The binder covers a patch where a strand edge lies beside helices on the target, an Actinomycetes type II toxin-antitoxin system antitoxin of the prevent-host-death family (possibly one domain of it). Every structure and binding effect described here is a computed prediction, not a measurement.

Target: MINTDPSVYEALRDRFGAPVGVEEARAQWGSLVRAARSGTTTLITRERYEWAALIPLSEVYGLLSGLPVVSLSTARGRLGDLVRQTAGPYDEGPVLLTRHRTPVAALVAAVRLLDRPAARRGPGADELLARGHTITLARGPVDGITAIARDRDGNEVAAGSGRDAAAALKSLAY

Starting binder: NPSVTLDAEKGRLEIDLGGLEISPTIDKKPLELVKAIMEEFFEDLKKEASEEDQEIIEMARILFNVAIAAYKKAQ

Predicted complex (target, then binder):
């Protein structure tokens, strides 16, 4: 399932920014994973048409059960193989990335991002606060504001981003 | 990194200005009194804050107002 249509890769670049090579991604792996947990999609490329995407869990469409699981440390070491596996002709679907056995992000074929439905909308910030969640606002890794909601145990349950605090809060997604 | 965190259930608003943490307590007082107290609190903080710190304080004010809106709907 290698797509050679240049317009597909131009659309991906326009939507998500320039891809990062595998060696560069490996060097800054912790930073990229943190960005994914905050709602940022990063494109990672091994070769011209082997593009994977490191995405937040909220962007994984469908059931998470049954997906292959790889720890973050293993993924860093095998990143080139994982990019080829997910973005190459084998089309093995999303791979869940875990920290301490808890899924925190996913790696998918980048071209699948163009065929996905819009992210699922959930309860707004006021309802999250009423449920006893906490909300943290901070400057994001790119210009703008990041919003993160956590449950009573400290687990991230929603994230959003925007140019200002109001936009970030409106964009909270699960 | 500077940040603002709100826990409405516990009534805690934490404002981290990158080395200075400010944590006003949001009491069980009548809602309009709490609003007035917190509005004055944000204004006082902004009077002496740098332009960068004013942005963080404004984030705190916006988040606090989300909690207030939730309480008004529940009444």
């Amino acid at each position: 399932m290698i797509n050679t249509d240049p317009s597909v890769y131009e659309a991906l670049r326009d939507r998500f920014g320039a891809p990062v090579g595998v060696e560069e991604a490996r060097a800054q792996w912790g930073s990229l994973v943190r960005a994914a947990r905050s709602g940022t999609t990063t494109l990672i490329t091994r070769e011209r048409y082997e593009w994977a995407a490191l995405i937040p869990l909220s962007e994984v469409y469908g059931l998470l059960s049954g997906l292959p699981v790889v720890s973050l440390s293993t993924a860093r070491g095998r990143l080139g193989d994982l990019v080829r596996q997910t973005a190459g002709p084998y089309d093995e679907g999303p791979v869940l990335l875990t920290r301490h056995r808890t899924p925190v992000a996913a790696l998918v074929a980048a071209v699948r991002l163009l065929d996905r439905p819009a992210a699922r909308r959930g309860p707004g910030a006021d309802e999250l606060l009423a449920r006893g969640h906490t909300i943290t606002l901070a400057r994001g890794p790119v210009d703008g504001i990041t919003a993160i909601a956590r449950d009573r145990d400290g687990n991230e349950v929603a994230a959003g981003s925007g140019r200002d605090a109001a936009a970030a809060l409106k964009s909270l997604a699960y | 990194n500077p940040s603002v965190t709100l826990d409405a259930e516990k009534g805690r608003l934490e404002i981290d200005l990158g080395g200075l943490e400010i944590s006003p307590t949001i009491d069980k007082k009548p809602l309009e009194l709490v609003k007035a107290i917190m509005e004055e609190f944000f204004e006082d903080l902004k009077k002496e804050a740098s332009e960068e710190d004013q942005e963080i304080i404004e984030m705190a004010r916006i988040l606090f107002n989300v909690a207030i809106a939730a309480y008004k709907k529940a009444q």

The first strand of the 75-residue binder pairs with the target's Ile135 and Leu137, while its second helix lies across those residues and the helical Ala125, Asp126, Ala165 and Leu169. All residues numbered above 75 are the target's. Each step makes one swap in the running best.

## Step 1: A67V

Ala67, in the binder's second helix, grazes the target's Leu129. In this model, A67V appears to leave the binder worse at binding, and the starting design stays. The variant cannot be placed with confidence, so crowding by valine is only a guess.

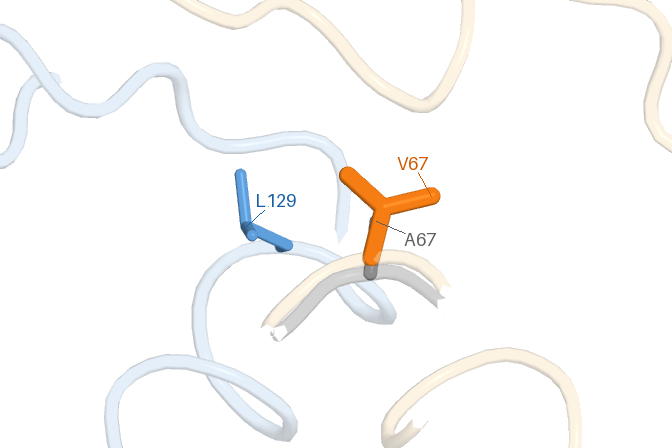
A67V beside Leu129, with the old side chain gray, the new one orange and target residues blue. Dashes in these pictures mark polar contacts in a single prediction; a bond that most other predictions lack is treated as absent in the text.

## Step 2: A8G

Ala8, in the loop after the binder's first strand, rests against Leu129. Relative to the running best, A8G greatly strengthens the predicted association and is carried forward. Gly8 makes a backbone hydrogen bond with the target's His133, while binder Ser3 loses its packing against Ala138. Glycine's flexibility probably lets the loop extend the strand pairing.

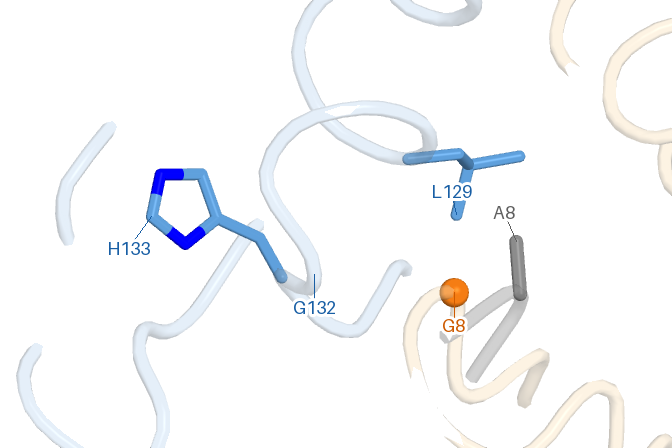
A8G near Leu129, Gly132 and His133, with the old binder laid onto the new pose.

## Step 3: L6M

The binder's strand residue Leu6 touches Leu129 and pairs its backbone with Ile135. The takeaway for L6M is that modelled binding improves, and the swap joins A8G in the running best. Met6 keeps the same partners, but its flexible, unbranched chain may settle against Leu129 more comfortably.

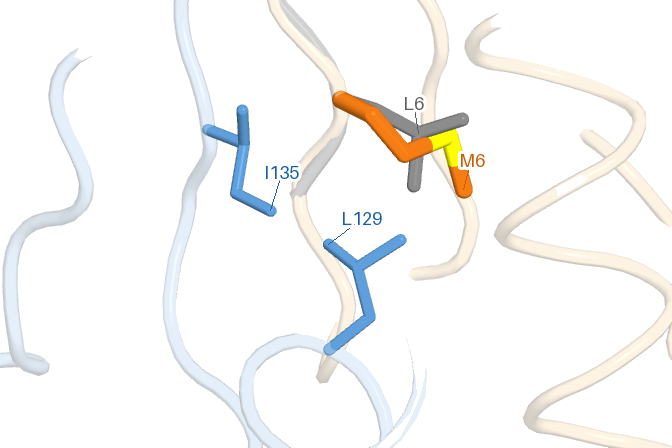
L6M with the target's Leu129 and Ile135.

## Step 4: S3N

Ser3, early in the binder's strand, now only skims Thr136, Leu137 and Ala138. Predicted affinity for the S3N variant stays about the same, and the swap is not kept. Asn3 lies against Thr136 and Ala138, but this peripheral contact seems to add little.

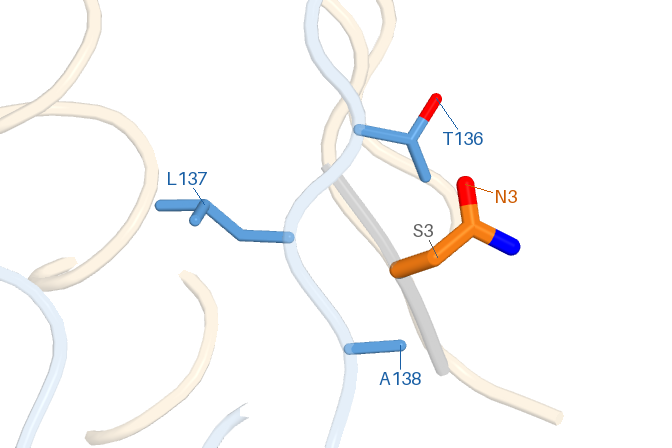
S3N with the target's Thr136, Leu137 and Ala138.

## Step 5: V66T

Val66, on the binder's second helix, sits against Ala125, Asp126 and Leu129. V66T appears to leave a weaker binder in the model and is dropped. Threonine has a similar shape and the same neighbors, so the likely cost is a hydroxyl where a methyl suited the largely nonpolar surroundings.

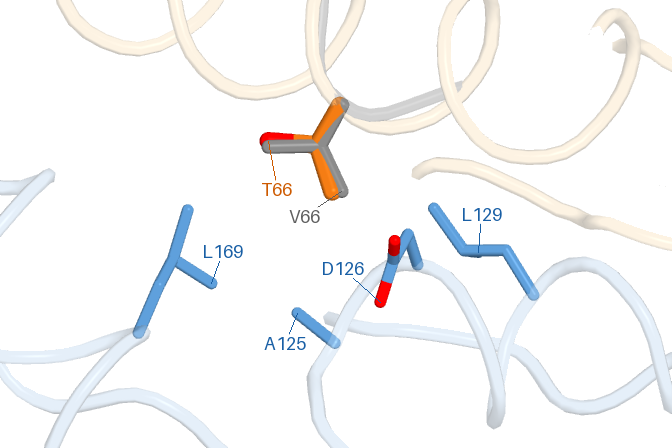
V66T among the target's Ala125, Asp126, Leu129 and Leu169.

## Step 6: M6I

The binder's Met6 meets Leu129 with its side chain and Ile135 with its backbone. Against the running best, M6I sharply weakens the computed association, so methionine stays. Ile6 retains both contacts, and binder Thr5 gains packing on Thr136, so the contacts do not explain the loss. Branching next to the backbone may fit poorly here.

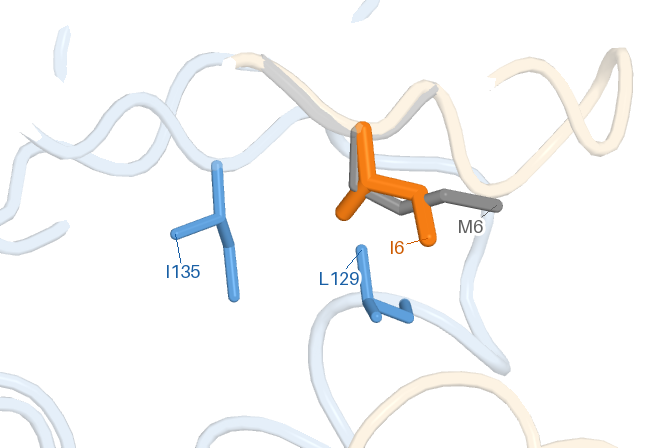
M6I with the target's Leu129 and Ile135.

## Step 7: E9T

The binder's loop residue Glu9 leans on Gly132 and forms a salt bridge with Arg152. For E9T, the upshot is that predicted binding deteriorates, and the swap is discarded. Thr9 trades those contacts for a hydrogen bond to the Gly132 backbone. Its branched shape may sit awkwardly in this loop.

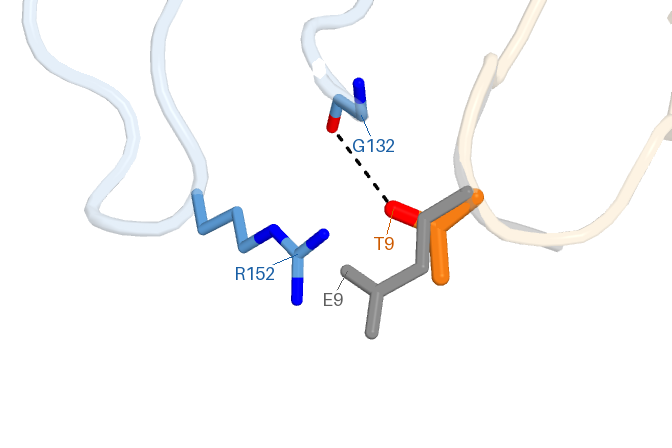
E9T near the target's Gly132 and Arg152.

## Step 8: A70T

Ala70, late in the binder's second helix, nestles against Asp126 and Ala130. Predicted affinity for the A70T variant goes down, so alanine remains. Thr70 adds contact with Leu129 and a hydrogen bond to the Asp126 backbone, but its bulk probably hinders the close approach of the helices.

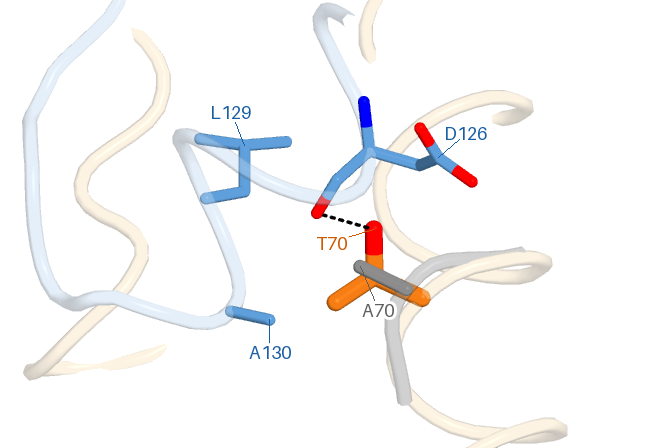
A70T with the target's Asp126, Leu129 and Ala130.

## Step 9: L63F

The binder's helical Leu63 fits among Ile135, Leu137 and Leu169. In this model, L63F appears to leave the binder far worse at binding, and it is set aside. Phe63 meets the same hydrophobic residues, suggesting that the rigid ring has suitable chemistry but the wrong size or shape.

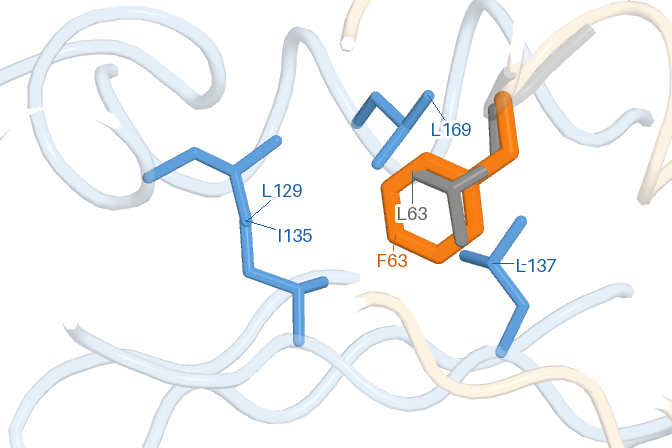
L63F among Leu129, Ile135, Leu137 and Leu169, with the old binder laid onto the new pose.

## Step 10: E9Y

E9Y replaces the binder glutamate that touches Gly132 and pairs with Arg152. Relative to the running best, the predicted association barely changes, and Glu9 stays. Tyr9 lies against both target residues, and binder Val4 gains side-chain contact with Leu137. The salt bridge seems dispensable, at least with a ring alongside the arginine.

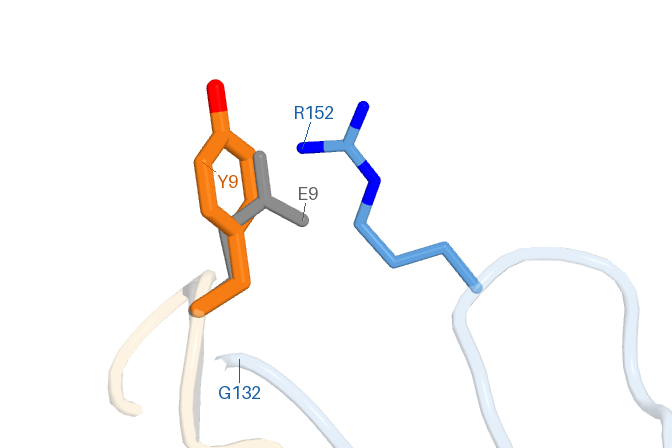
E9Y near the target's Gly132 and Arg152.

## Step 11: E52Q

Glu52, in the binder's second helix, just brushes Arg139. The takeaway for E52Q is that computed binding holds about steady, and the swap is not adopted. Gln52 has no lasting target contact, though binder Thr5 gains packing on Thr136. The charge was probably too marginally engaged to matter.

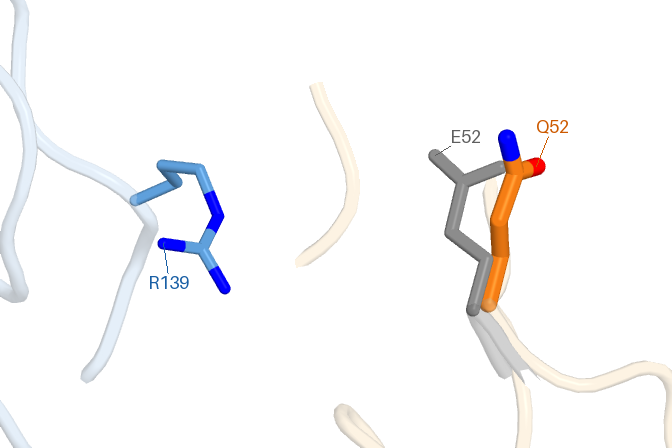
E52Q near the target's Arg139.

## Step 12: A70I

A70I enlarges the binder alanine that faces Asp126 and Ala130. Predicted affinity falls steeply, and the running best stands. Ile70 also reaches Leu129, as threonine did, yet fares worse still. Polar and nonpolar replacements both lose, which points to limited room or a dislike of branching in this helix.

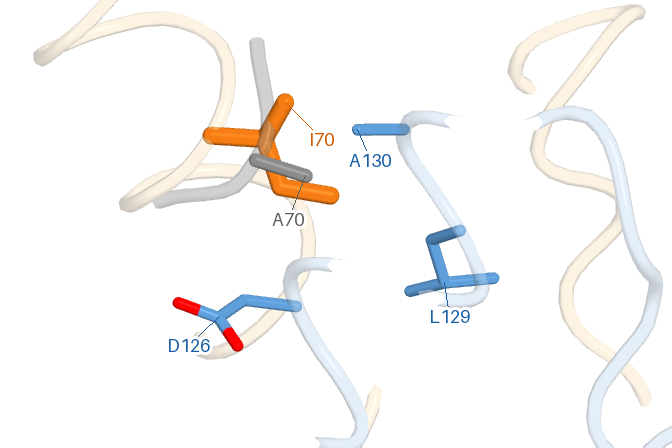
A70I with the target's Asp126, Leu129 and Ala130.

## Step 13: V4M

The binder's Val4 pairs with Leu137 through the backbone. V4M appears to leave the binder worse at binding in the model, so valine is retained. Met4 keeps the hydrogen bond and adds packing on Leu137, while binder Ser3 regains Ala138. These gains cannot explain the loss; valine's preference for strands may matter more.

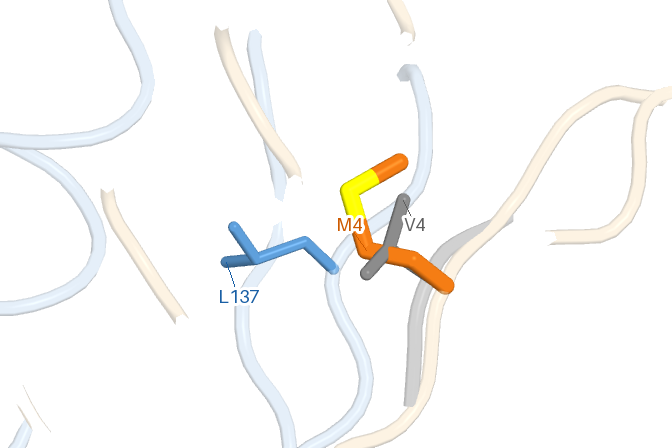
V4M beside the target's Leu137.

## Step 14: E32Q

Glu32, in the binder's first helix, has no persistent contact with the target. E32Q leaves the modelled association essentially unaltered and is not kept. Gln32 is equally uninvolved, presumably too distant to matter. Binder Thr5 again picks up packing on Thr136, without evident benefit.

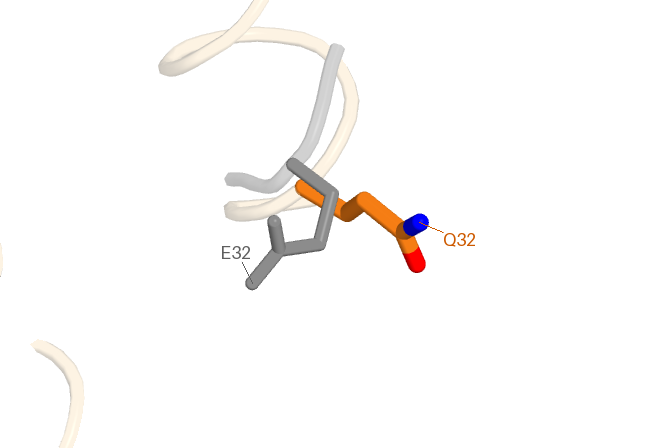
E32Q, with no target residue close enough to draw.

## Step 15: K72R

Lys72, near the end of the binder's second helix, does not regularly touch the target. With K72R, predicted binding holds roughly steady, and lysine stays. Arg72 preserves the charge and finds no partner either, which likely explains the indifference.

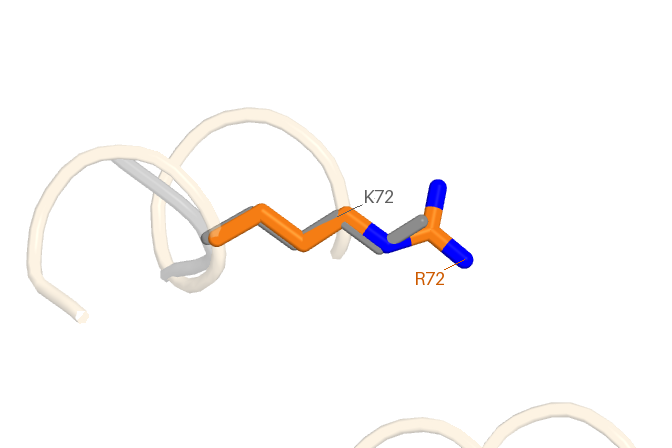
K72R, with no target residue near enough to show.

## Step 16: V66R

V66R replaces the binder valine lodged against Ala125, Asp126 and Leu129. Expected affinity goes down, and the swap is dropped. Arg66 forms a salt bridge with Asp126 but gives up Ala125 and Leu129, while binder Thr5 gains packing on Thr136. As with threonine, polarity seems a poor substitute for compact nonpolar contact.

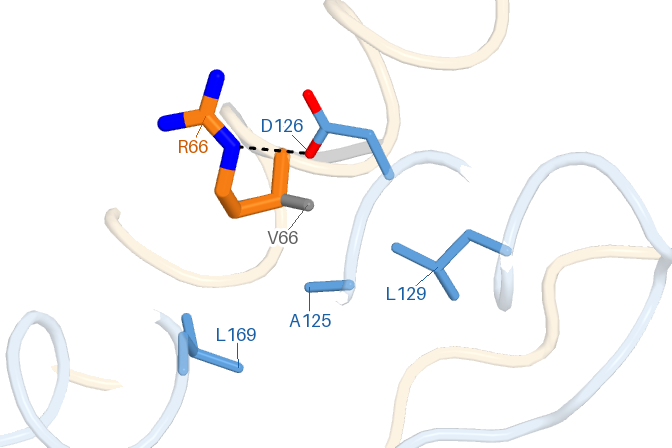
V66R among the target's Ala125, Asp126, Leu129 and Leu169.

## Step 17: M6S

M6S shortens the binder side chain that covers Leu129, at a position whose backbone pairs with Ile135. In this model, the binder appears far worse at binding, and Met6 is retained. No reliable bound arrangement emerges. Serine is probably too small and polar to supply the hydrophobic cover.

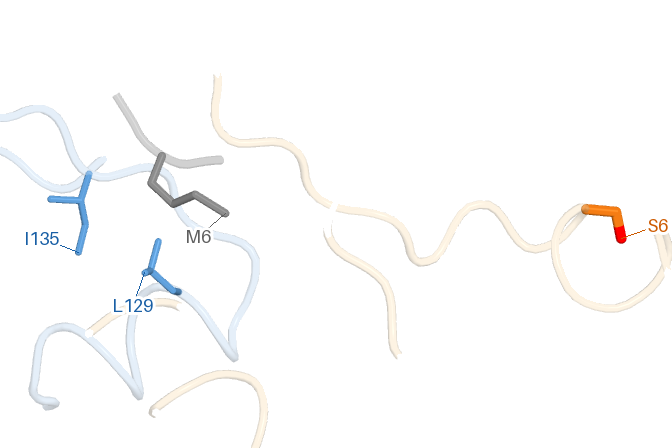
M6S near Leu129 and Ile135, with the variant laid onto the earlier design's pose.

## Step 18: E9S

E9S shortens the binder glutamate that contacts Gly132 and Arg152. Relative to the running best, the predicted association is about the same, so Glu9 remains. Ser9 touches Gly132 without any salt bridge. Threonine's earlier loss therefore more plausibly reflects its branching, or lost packing on Gly132, than the missing charge.

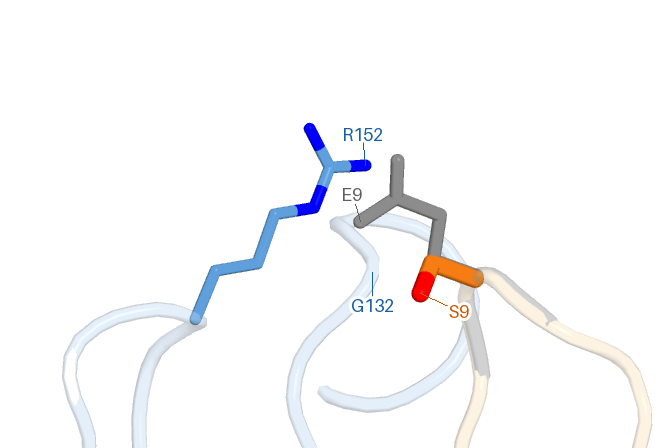
E9S near Gly132 and Arg152, with the old binder laid onto the new pose.

## What the target asks of a binder

The best design overall carries L6M/A8G. It is predicted to bind far better than the start, with a confidently modelled interface.

Final binder: NPSVTMDGEKGRLEIDLGGLEISPTIDKKPLELVKAIMEEFFEDLKKEASEEDQEIIEMARILFNVAIAAYKKAQ

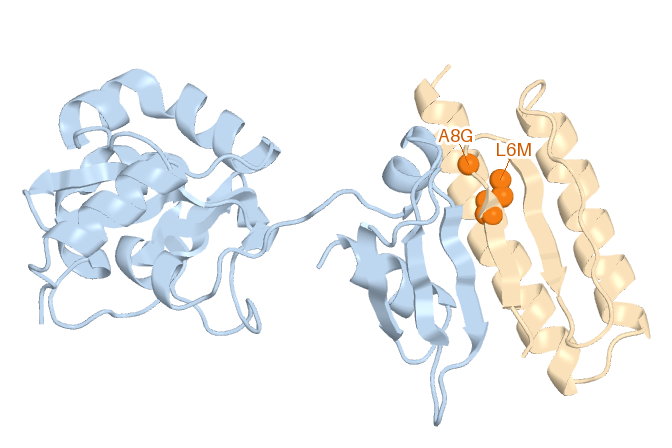
The final complex, target pale blue and binder pale orange, with side chains that differ from the start as orange spheres.

The predictions favor backbone pairing of binder Val4, Met6 and Gly8 with the target's Leu137, Ile135 and His133. They prefer valine to methionine at position 4, a long, unbranched hydrophobic chain at 6, and glycine at 8. Position 9 accepts glutamate, tyrosine or serine, but disfavors threonine.

On the binder's second helix, they favor closely fitted nonpolar side chains: Leu63 among the target's Ile135, Leu137 and Leu169, Val66 against Ala125 and Leu129, and small alanines at 67 and 70. Binder Met59 and Ile62 add hydrophobic contact, and Glu55 and Lys73 form salt bridges with the target's Arg139 and Asp126, though none of these was varied. Mild swaps at binder positions 3, 32, 52 and 72 make little predicted difference.

The models argue against isoleucine or serine at binder position 6, a ring at 63, polarity at 66, and branched bulk at 67 or 70, even when a swap brings new contacts.